Shaping a nanobody against a Flavobacterium AbiV protein

How does a binder cover a surface that is part hydrocarbon and part charge? On this AbiV family abortive infection protein from Flavobacterium, the site combines nonpolar helix residues and a loop tryptophan with acidic and basic side chains. Burying the nonpolar groups is generally favorable, but charges stripped of water need new partners.

Target sequence: MHYLEVDYRASSLNMVIKGLSSSIKEFQRSGEKNKWYDALFFLEDSEHIFGLAFIAFQNYINASIKDLTEQGGKQLQLEHYKHGDILPASGYTNIELIICLANYIKHKEDDNEEFHKHTKRVLSQFNLNTDKQCDITESAVFRGLDILDENWDLIAIKDSVLRWRKSAAAQILGTSDSGF

Starting nanobody: EVQLVESGGGLVQAGDSLRLSCTASGRTSNLKVMAWFRQAPGKEREFVSVIRWSSGSTDYADSVRGRFSISADSAKNTVYLQMNSLKPEDTAVYYCAVSESSLIDRFLVEYLMDHWGQGTQVTVSS

The two are predicted to dock like this:
């Protein structure tokens, strides 16, 4: 087994995503207990938590590409994002969408720059809102979650990212099963 | 440009049954969830039932569970609400609503609805 095939980053990603998922559930329980804590408050609070999950996925994905290739660079990243699952009617992968949602949330409150052209192109292909100012119910975070998992399940999304890591390792390093 | 047409409301006696229909037309290809809400006079609008097209998964408000049944005919873009064992407390305007979001969480579902019908009156007399 090539030593880079061992995914030593997986356990910390698992723990972070478990914690963020628990935080979402805690806000849901607040809505059940407090009449004043309505769904709009929940959406506003949870957007930040889902955003942190996308950023954690982005960090894991980019670090994994660097581990596997021992190189850096935007072009190399873009190439290897394509090892994800192809999403219906788009031609883009779940990994490409996750990266763009992470960029969206990191920069949505930045006064002085538009989103990067690639981020705008990917979000637009999914009919997601590319404006920095929008109603919370139209945020690209929640509409992106609808595409990634119909129940907004961060654990399910994390599992798809871990599957990408295995696919990326196979493509970059070759498989031990291939005998090449 | 989604349009919702509700039908089937009316005046009935307690214990009777009634079936509501809601048909969606226009740009319906992205719709994933259809739901019923109701608003009694002087009260806030409340969730009644929801169905997801892809899986047929459903949920119900506790006040109607076991008495009401939601179903869908995807070929006709139509959702039905079968209301059995009606009570005076069920008197309300019933609204159909649809969403492009796949989520059916009853805490969130009302805020994720993209299009609303104009409502149909259901009156249950004792």
């Amino acid at each position: 087994m090539h030593y880079l095939e061992v995914d030593y980053r997986a356990s910390s990603l698992n723990m972070v995503i478990k914690g963020l998922s628990s935080s979402i559930k805690e806000f849901q329980r607040s809505g059940e207990k407090n009449k004043w804590y309505d769904a709009l408050f929940f959406l506003e609070d949870s957007e930040h938590i889902f955003g942190l999950a996308f950023i954690a996925f982005q960090n894991y994905i980019n670090a994994s590409i660097k581990d596997l290739t021992e190189q850096g660079g935007k072009q190399l990243q873009l190439e290897h994002y394509k090892h994800g699952d192809i999403l219906p009617a788009s031609g883009y992968t779940n990994i490409e969408l996750i990266i763009c949602l992470a960029n969206y949330i990191k920069h949505k409150e930045d006064d002085n720059e538009e989103f990067h052209k690639h981020t705008k192109r990917v979000l637009s292909q999914f009919n997601l809102n590319t404006d920095k100012q929008c109603d919370i119910t139209e945020s690209a975070v929640f509409r992106g979650l609808d595409i990634l998992d119909e129940n907004w399940d961060l654990i399910a999304i994390k599992d798809s990212v871990l599957r990408w890591r295995k696919s990326a390792a196979a493509q970059i390093l070759g498989t031990s099963d291939s005998g090449f | 440009e989604v349009q919702l047409v509700e039908s089937g409301g009316g005046l009935v006696q307690a214990g009777d049954s009634l079936r509501l229909s809601c048909t969606a037309s226009g740009r319906t290809s992205n719709l994933k969830v259809m739901a019923w809400f109701r608003q009694a006079p002087g009260k806030e609008r409340e969730f009644v039932s929801v169905i997801r097209w892809s899986s047929g998964s459903t949920d119900y408000a506790d006040s109607v569970r076991g008495r009401f049944s939601i179903s869908a005919d995807s070929a006709k873009n139509t959702v039905y609400l079968q209301m059995n064992s009606l009570k005076p407390e069920d008197t309300a305007v019933y609204y159909c609503a649809v969403s492009e979001s796949s989520l059916i969480d009853r805490f969130l579902v009302e805020y994720l609805m993209d299009h609303w019908g104009q409502g149909t009156q259901v009156t249950v007399s004792s």

All structures and outcomes here are computed, and none has been measured in an experiment. Residues are numbered sequentially along each chain, not by an antibody scheme.

The nanobody initially reaches the target mostly through CDR3, while R52 in CDR2 engages the target's E150 and N151. Each mutant is built from and compared with the incumbent, the best design so far.

What does S101N do in CDR3? It is predicted to boost binding, and is kept. Serine hydrogen-bonds to the target's D146, whereas asparagine only grazes R143, D146 and W152. The gain may be indirect: the binder's K32 now forms a salt bridge with D146, and its S102 gains a hydrogen bond to D146 while losing one to the E150 backbone.

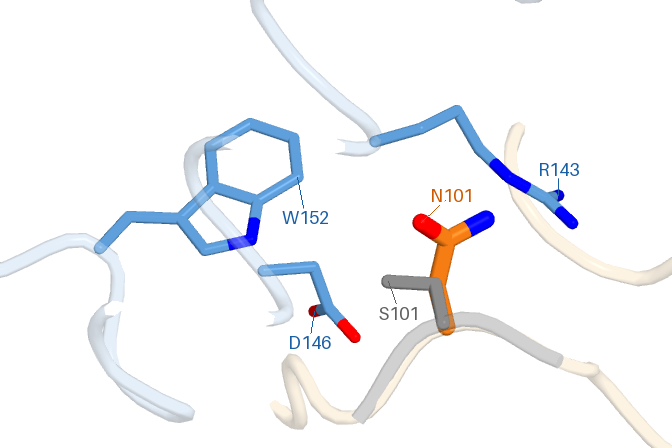
S101N beside target R143, D146 and W152, with the old side chain gray, the new one orange and target residues blue. Here and below, any dashes link polar atoms that lie close in one sampled model; the discussion ignores those that don't recur across predictions.

How does E100D+F107M+Y111P fare? Predicted affinity is far lower, and no reliable bound structure emerges. In the incumbent, E100 and F107 touch the target only lightly, while Y111 rests against its A39 and L40. Proline would remove that ring and constrain the CDR3 backbone, though any of the mutations could contribute.

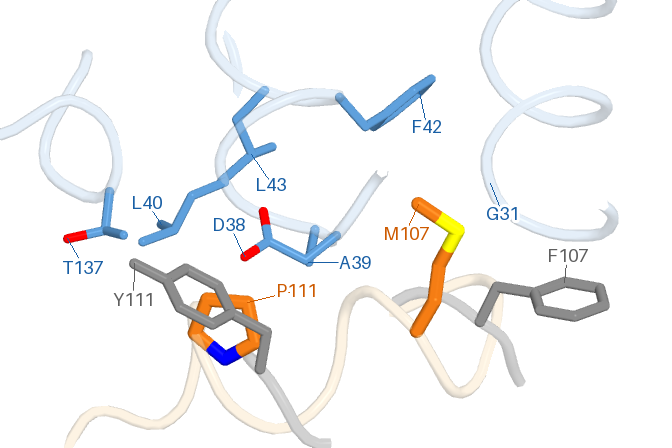
F107M and Y111P with target A39, L40 and F42.

What about R52K+S102K+L103I? This is predicted to be strongly deleterious, leaving the binding mode uncertain. R52 bonds to the target's E150 and N151, S102 to D146, and L103 lies against N151 and W152. Lysine keeps arginine's charge but lacks its flat, multidentate head, one possible cost among several.

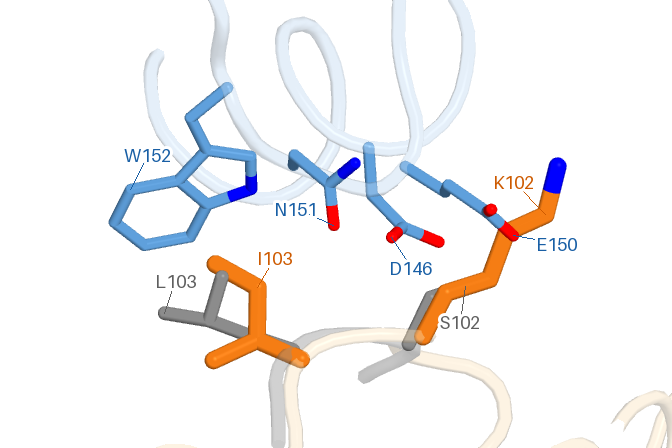
S102K and L103I near target D146, E150, N151 and W152.

And R52K+L103V+L108R? Again predicted affinity is much lower, with no dependable placement. Besides altering R52 and shortening L103, this mutant puts a charge where L108 meets the target's nonpolar A39 and F42, a plausible mismatch.

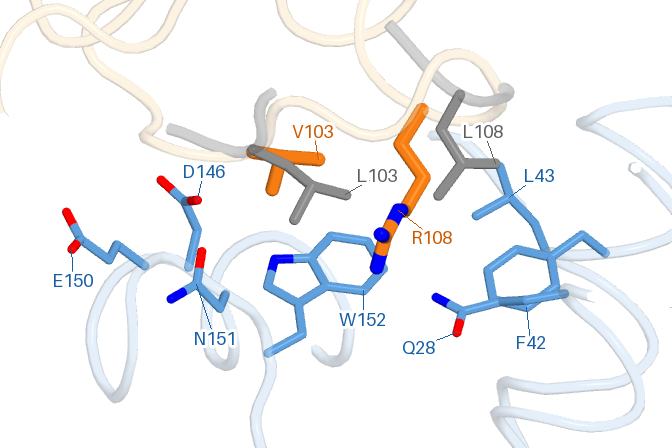
L108R and L103V with target F42, L43 and W152.

What follows from N101D+L103M+L108H? It is predicted to diminish binding sharply, and the complex cannot be modelled with confidence. Aspartate could repel the target's nearby D146, and histidine brings polarity to the A39 and F42 contact. Neither effect can be separated from that of methionine at 103.

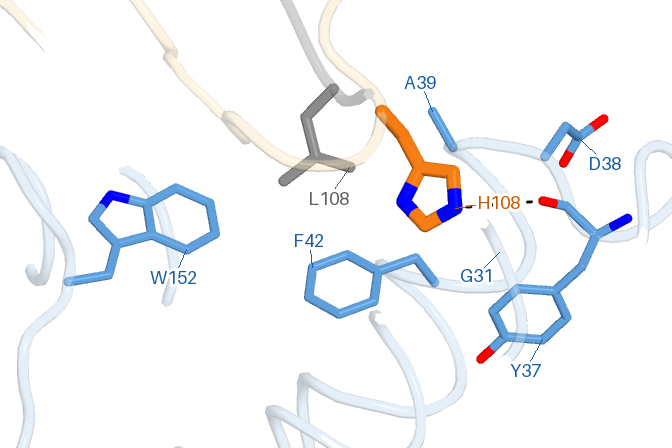
L108H near target A39 and F42.

How does D105N+Y111L compare? The pair is predicted to be beneficial and joins the incumbent. N105 only brushes the target's Q28, to which aspartate hydrogen-bonded. L111 keeps tyrosine's contacts with A39 and L40 and adds L43 and T137. A branched aliphatic group may fit this patch better, although neither mutation is tested alone.

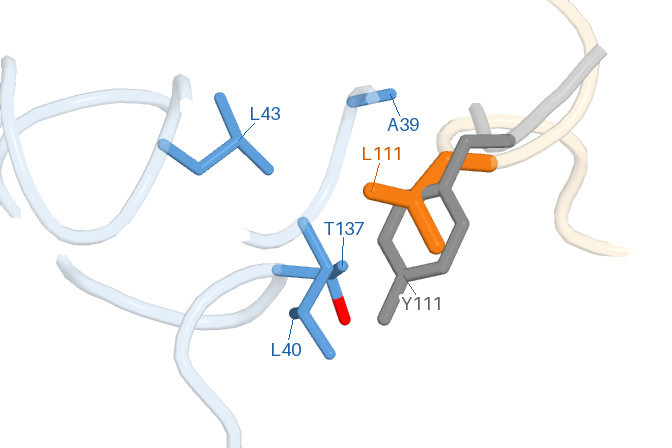
Y111L with target A39, L40, L43 and T137.

What does L103Y do alone? Predicted affinity is lower. Tyrosine lies against the target's N151 and W152, as leucine does, and adds a hydrogen bond to Q28. These contacts do not explain the decline, and they show that an extra bond need not mean a better design.

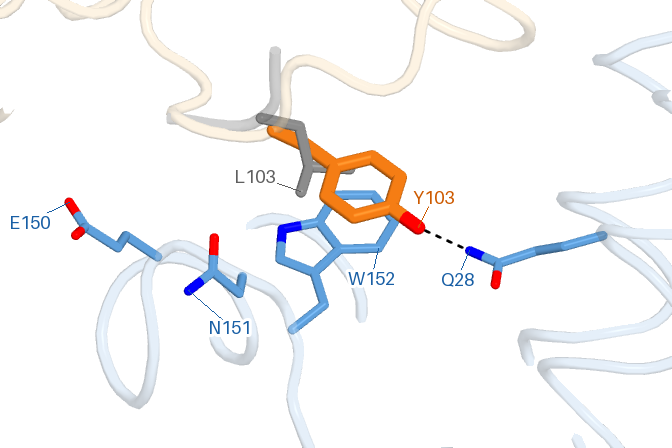
L103Y with target Q28, E150, N151 and W152.

What is the effect of L111P? It is predicted to be highly deleterious, with no trustworthy bound arrangement. Proline probably cannot reproduce leucine's reach across the target's A39, L40, L43 and T137, and its missing backbone NH may distort CDR3. This could also account for the earlier mutant containing Y111P.

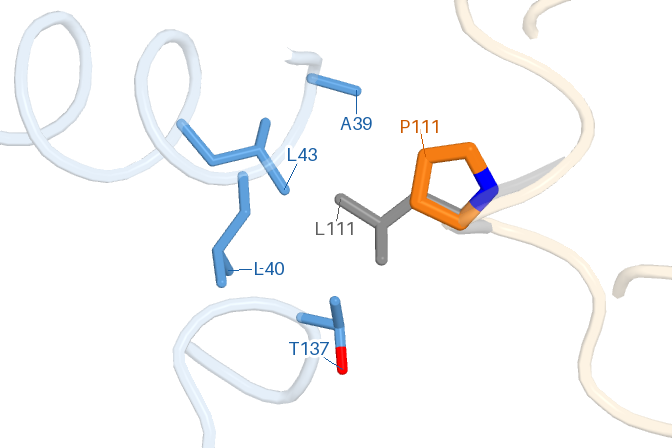
L111P overlaid on the incumbent's pose, beside target A39, L40, L43 and T137.

Where does L108M+L112T+D114A lead? Predicted affinity falls steeply, and the binder's position becomes uncertain. The mutations alter L108's contact with the target's A39 and F42, shrink the side chain touching W152, and remove D114's salt bridge to R143. Their individual costs are unknown.

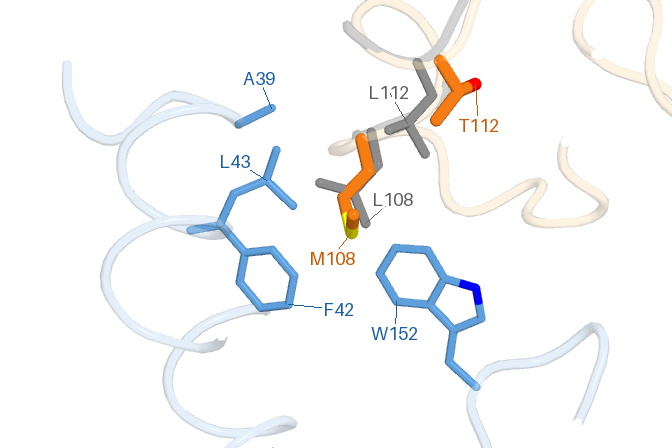
L108M and L112T near target A39, F42 and W152.

What comes of F107K+L108M+D114G? It is predicted to diminish binding greatly, and yields no convincing complex. In this incumbent, F107 spreads over the target's G31, D38, A39 and F42, a surface that a flexible, charged lysine would probably cover poorly. L108 and the D114 salt bridge are disturbed too.

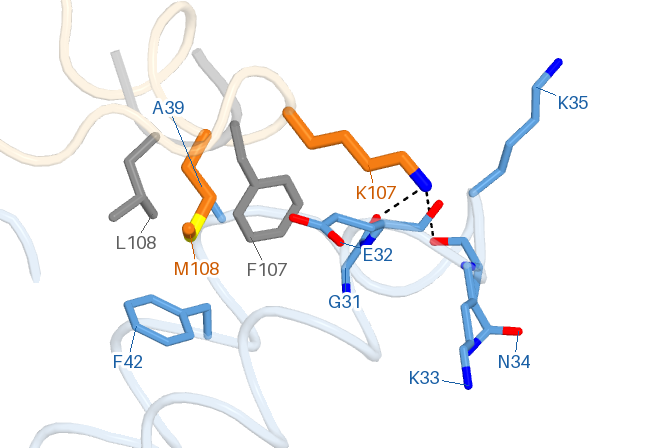
F107K and L108M with target G31, A39 and F42.

How about S102K by itself? Predicted affinity is far lower, with no credible docking. Lysine might seem suited to the target's acidic D146 and E150, but S102 bonds to D146 through both backbone and side chain while nestling against E150. That close fit probably leaves no room for a long residue.

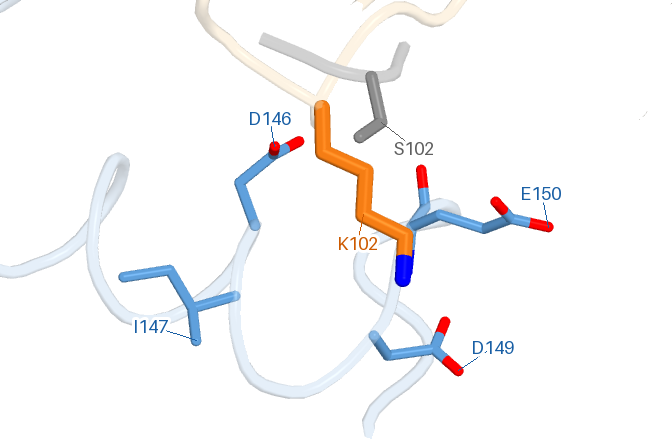
S102K overlaid on the incumbent's pose, near target D146 and E150.

What happens with R52K+F107L+L111G? The combination is predicted to be severely deleterious, and its bound geometry is unresolved. It changes the arginine holding the target's E150 and N151, removes the ring over G31 and F42, and strips away the side chain covering L40 and L43. R52K never appears alone, so its share remains uncertain.

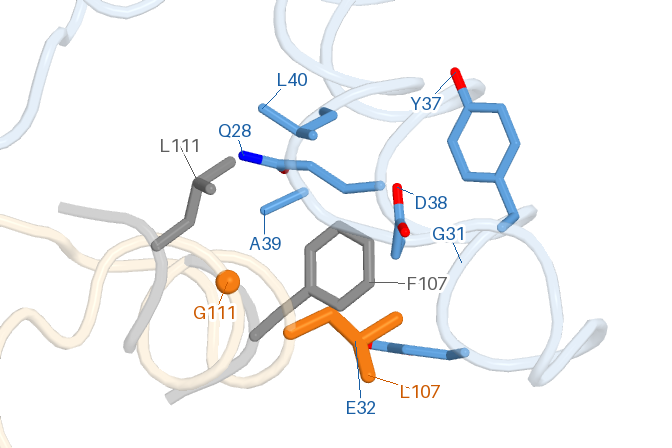
F107L and L111G with target G31, A39 and L40.

What does S57K do in CDR2? It is predicted to be neutral, and the incumbent stays. Neither serine nor lysine makes a lasting contact with the target here.

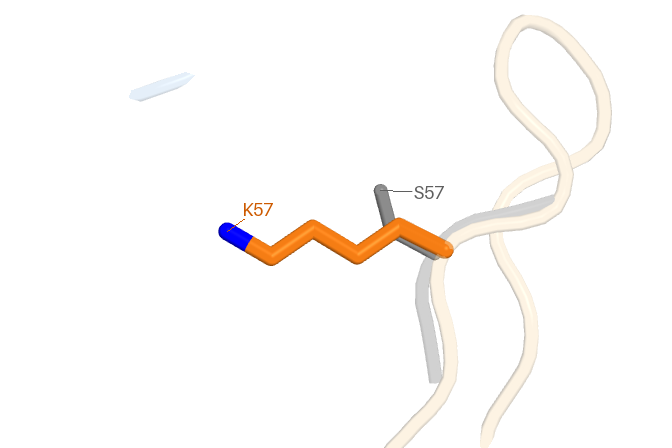
S57K, with no target residue near enough to draw.

How does N30G+N101L+L108V perform? Predicted affinity is higher, and all three carry forward. Position 30 in CDR1 makes no steady contact either way. L101 extends asparagine's contact with the target's D146 to R143 and W152, while V108 retains A39 and F42 and adds L43. Elsewhere, the binder's R52 gains a bond to the E150 backbone and F107 reaches Q28, though L112 leaves W152. Better nonpolar fit is a plausible explanation, but no single mutation can be credited.

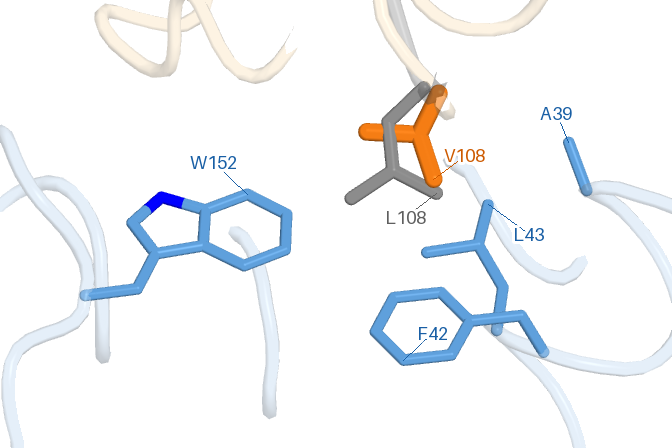
L108V with target A39, F42, L43 and W152.

What about L101E+F107L? This is predicted to diminish binding substantially. E101 forms a salt bridge with the target's R143, but loses W152 and sits close to the like-charged D146. L107 keeps Q28, G31 and F42 while giving up D38 and A39, and the binder's S54 loses a hydrogen bond to E150. Repulsion and reduced coverage may outweigh the gains, which include L112 returning to W152.

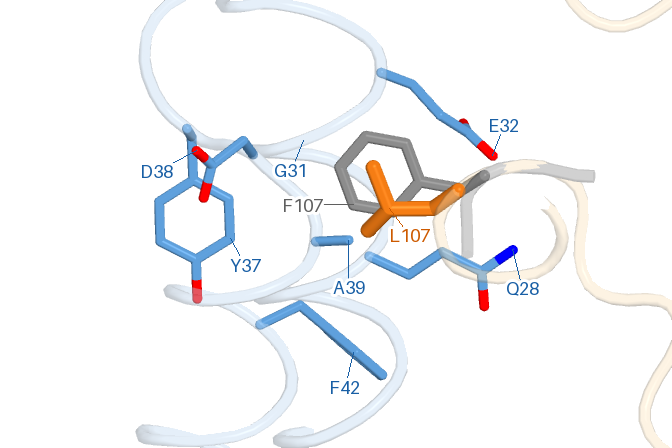
F107L with target Q28, G31, D38, A39 and F42.

What results from S57K+L103Y+D114I? The set is predicted to be beneficial and becomes the incumbent. K57 now hydrogen-bonds to the target's N151, and Y103 keeps N151 and W152 while its backbone bonds to D146. D114, which in the preceding design lies near the like-charged E138 instead of pairing with R143, becomes an isoleucine skimming T137. Since S57K alone was predicted neutral and L103Y deleterious, the gain may reflect relieved repulsion or the changed surroundings.

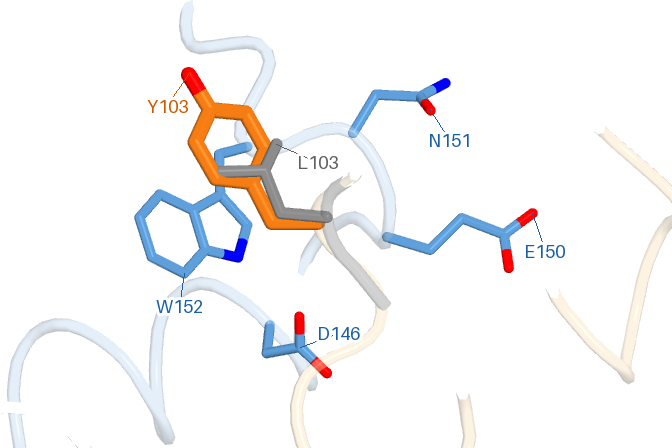
L103Y with target D146, E150, N151 and W152.

What does V33L+W53L+I104M change? Predicted affinity is about the same, so the incumbent stands. None of these positions, one in each CDR, holds a steady target contact before or after. Y103 loses its backbone bond to the target's D146 at no evident cost.

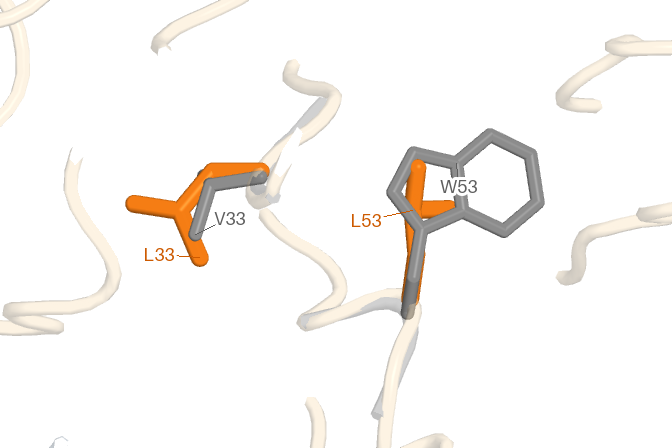
V33L and W53L, with no target residue within drawing range.

The best design overall therefore carries N30G+S57K+S101L+L103Y+D105N+L108V+L111L's parent mutation Y111L, together with D114I. Its predicted affinity is far higher than the starting nanobody's, and its interface is modelled with confidence.

Final nanobody: EVQLVESGGGLVQAGDSLRLSCTASGRTSGLKVMAWFRQAPGKEREFVSVIRWSSGKTDYADSVRGRFSISADSAKNTVYLQMNSLKPEDTAVYYCAVSELSYINRFVVELLMIHWGQGTQVTVSS

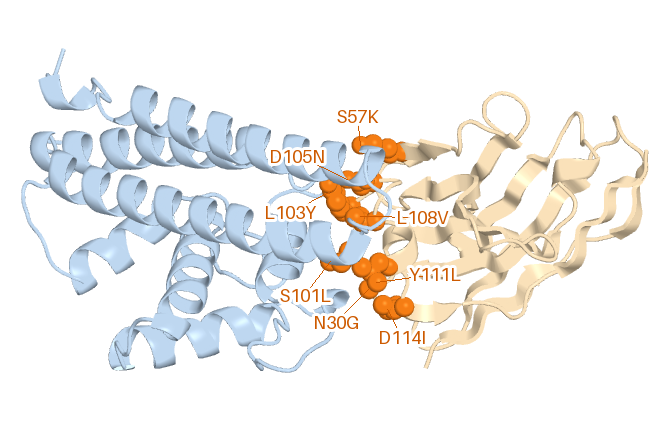
The final complex, with the target pale blue, the binder pale orange and side chains differing from the start as orange spheres.

What does this target want from a binder? On the helical patch around its A39, L40, F42 and L43, the predictions favor nonpolar side chains: phenylalanine at binder position 107, valine at 108 and leucine at 111. Leucine at 101 spans the target's R143, D146 and W152, while 103 covers N151 and W152, with tyrosine favored only in combination.

The charged region is served by matched partners. The binder's K32 and small S102 engage D146, its R52 and S54 hold E150, R52 and K57 bond to N151, and E100 pairs with R143. Nearby, N105 bonds to the target's Q28.

The predictions most directly disfavor proline at 111 and lysine at 102. With less certainty, because these changes came in groups, they also argue against replacing R52 or F107, putting a polar or charged residue at 108, and placing an acid at 101 beside the target's D146.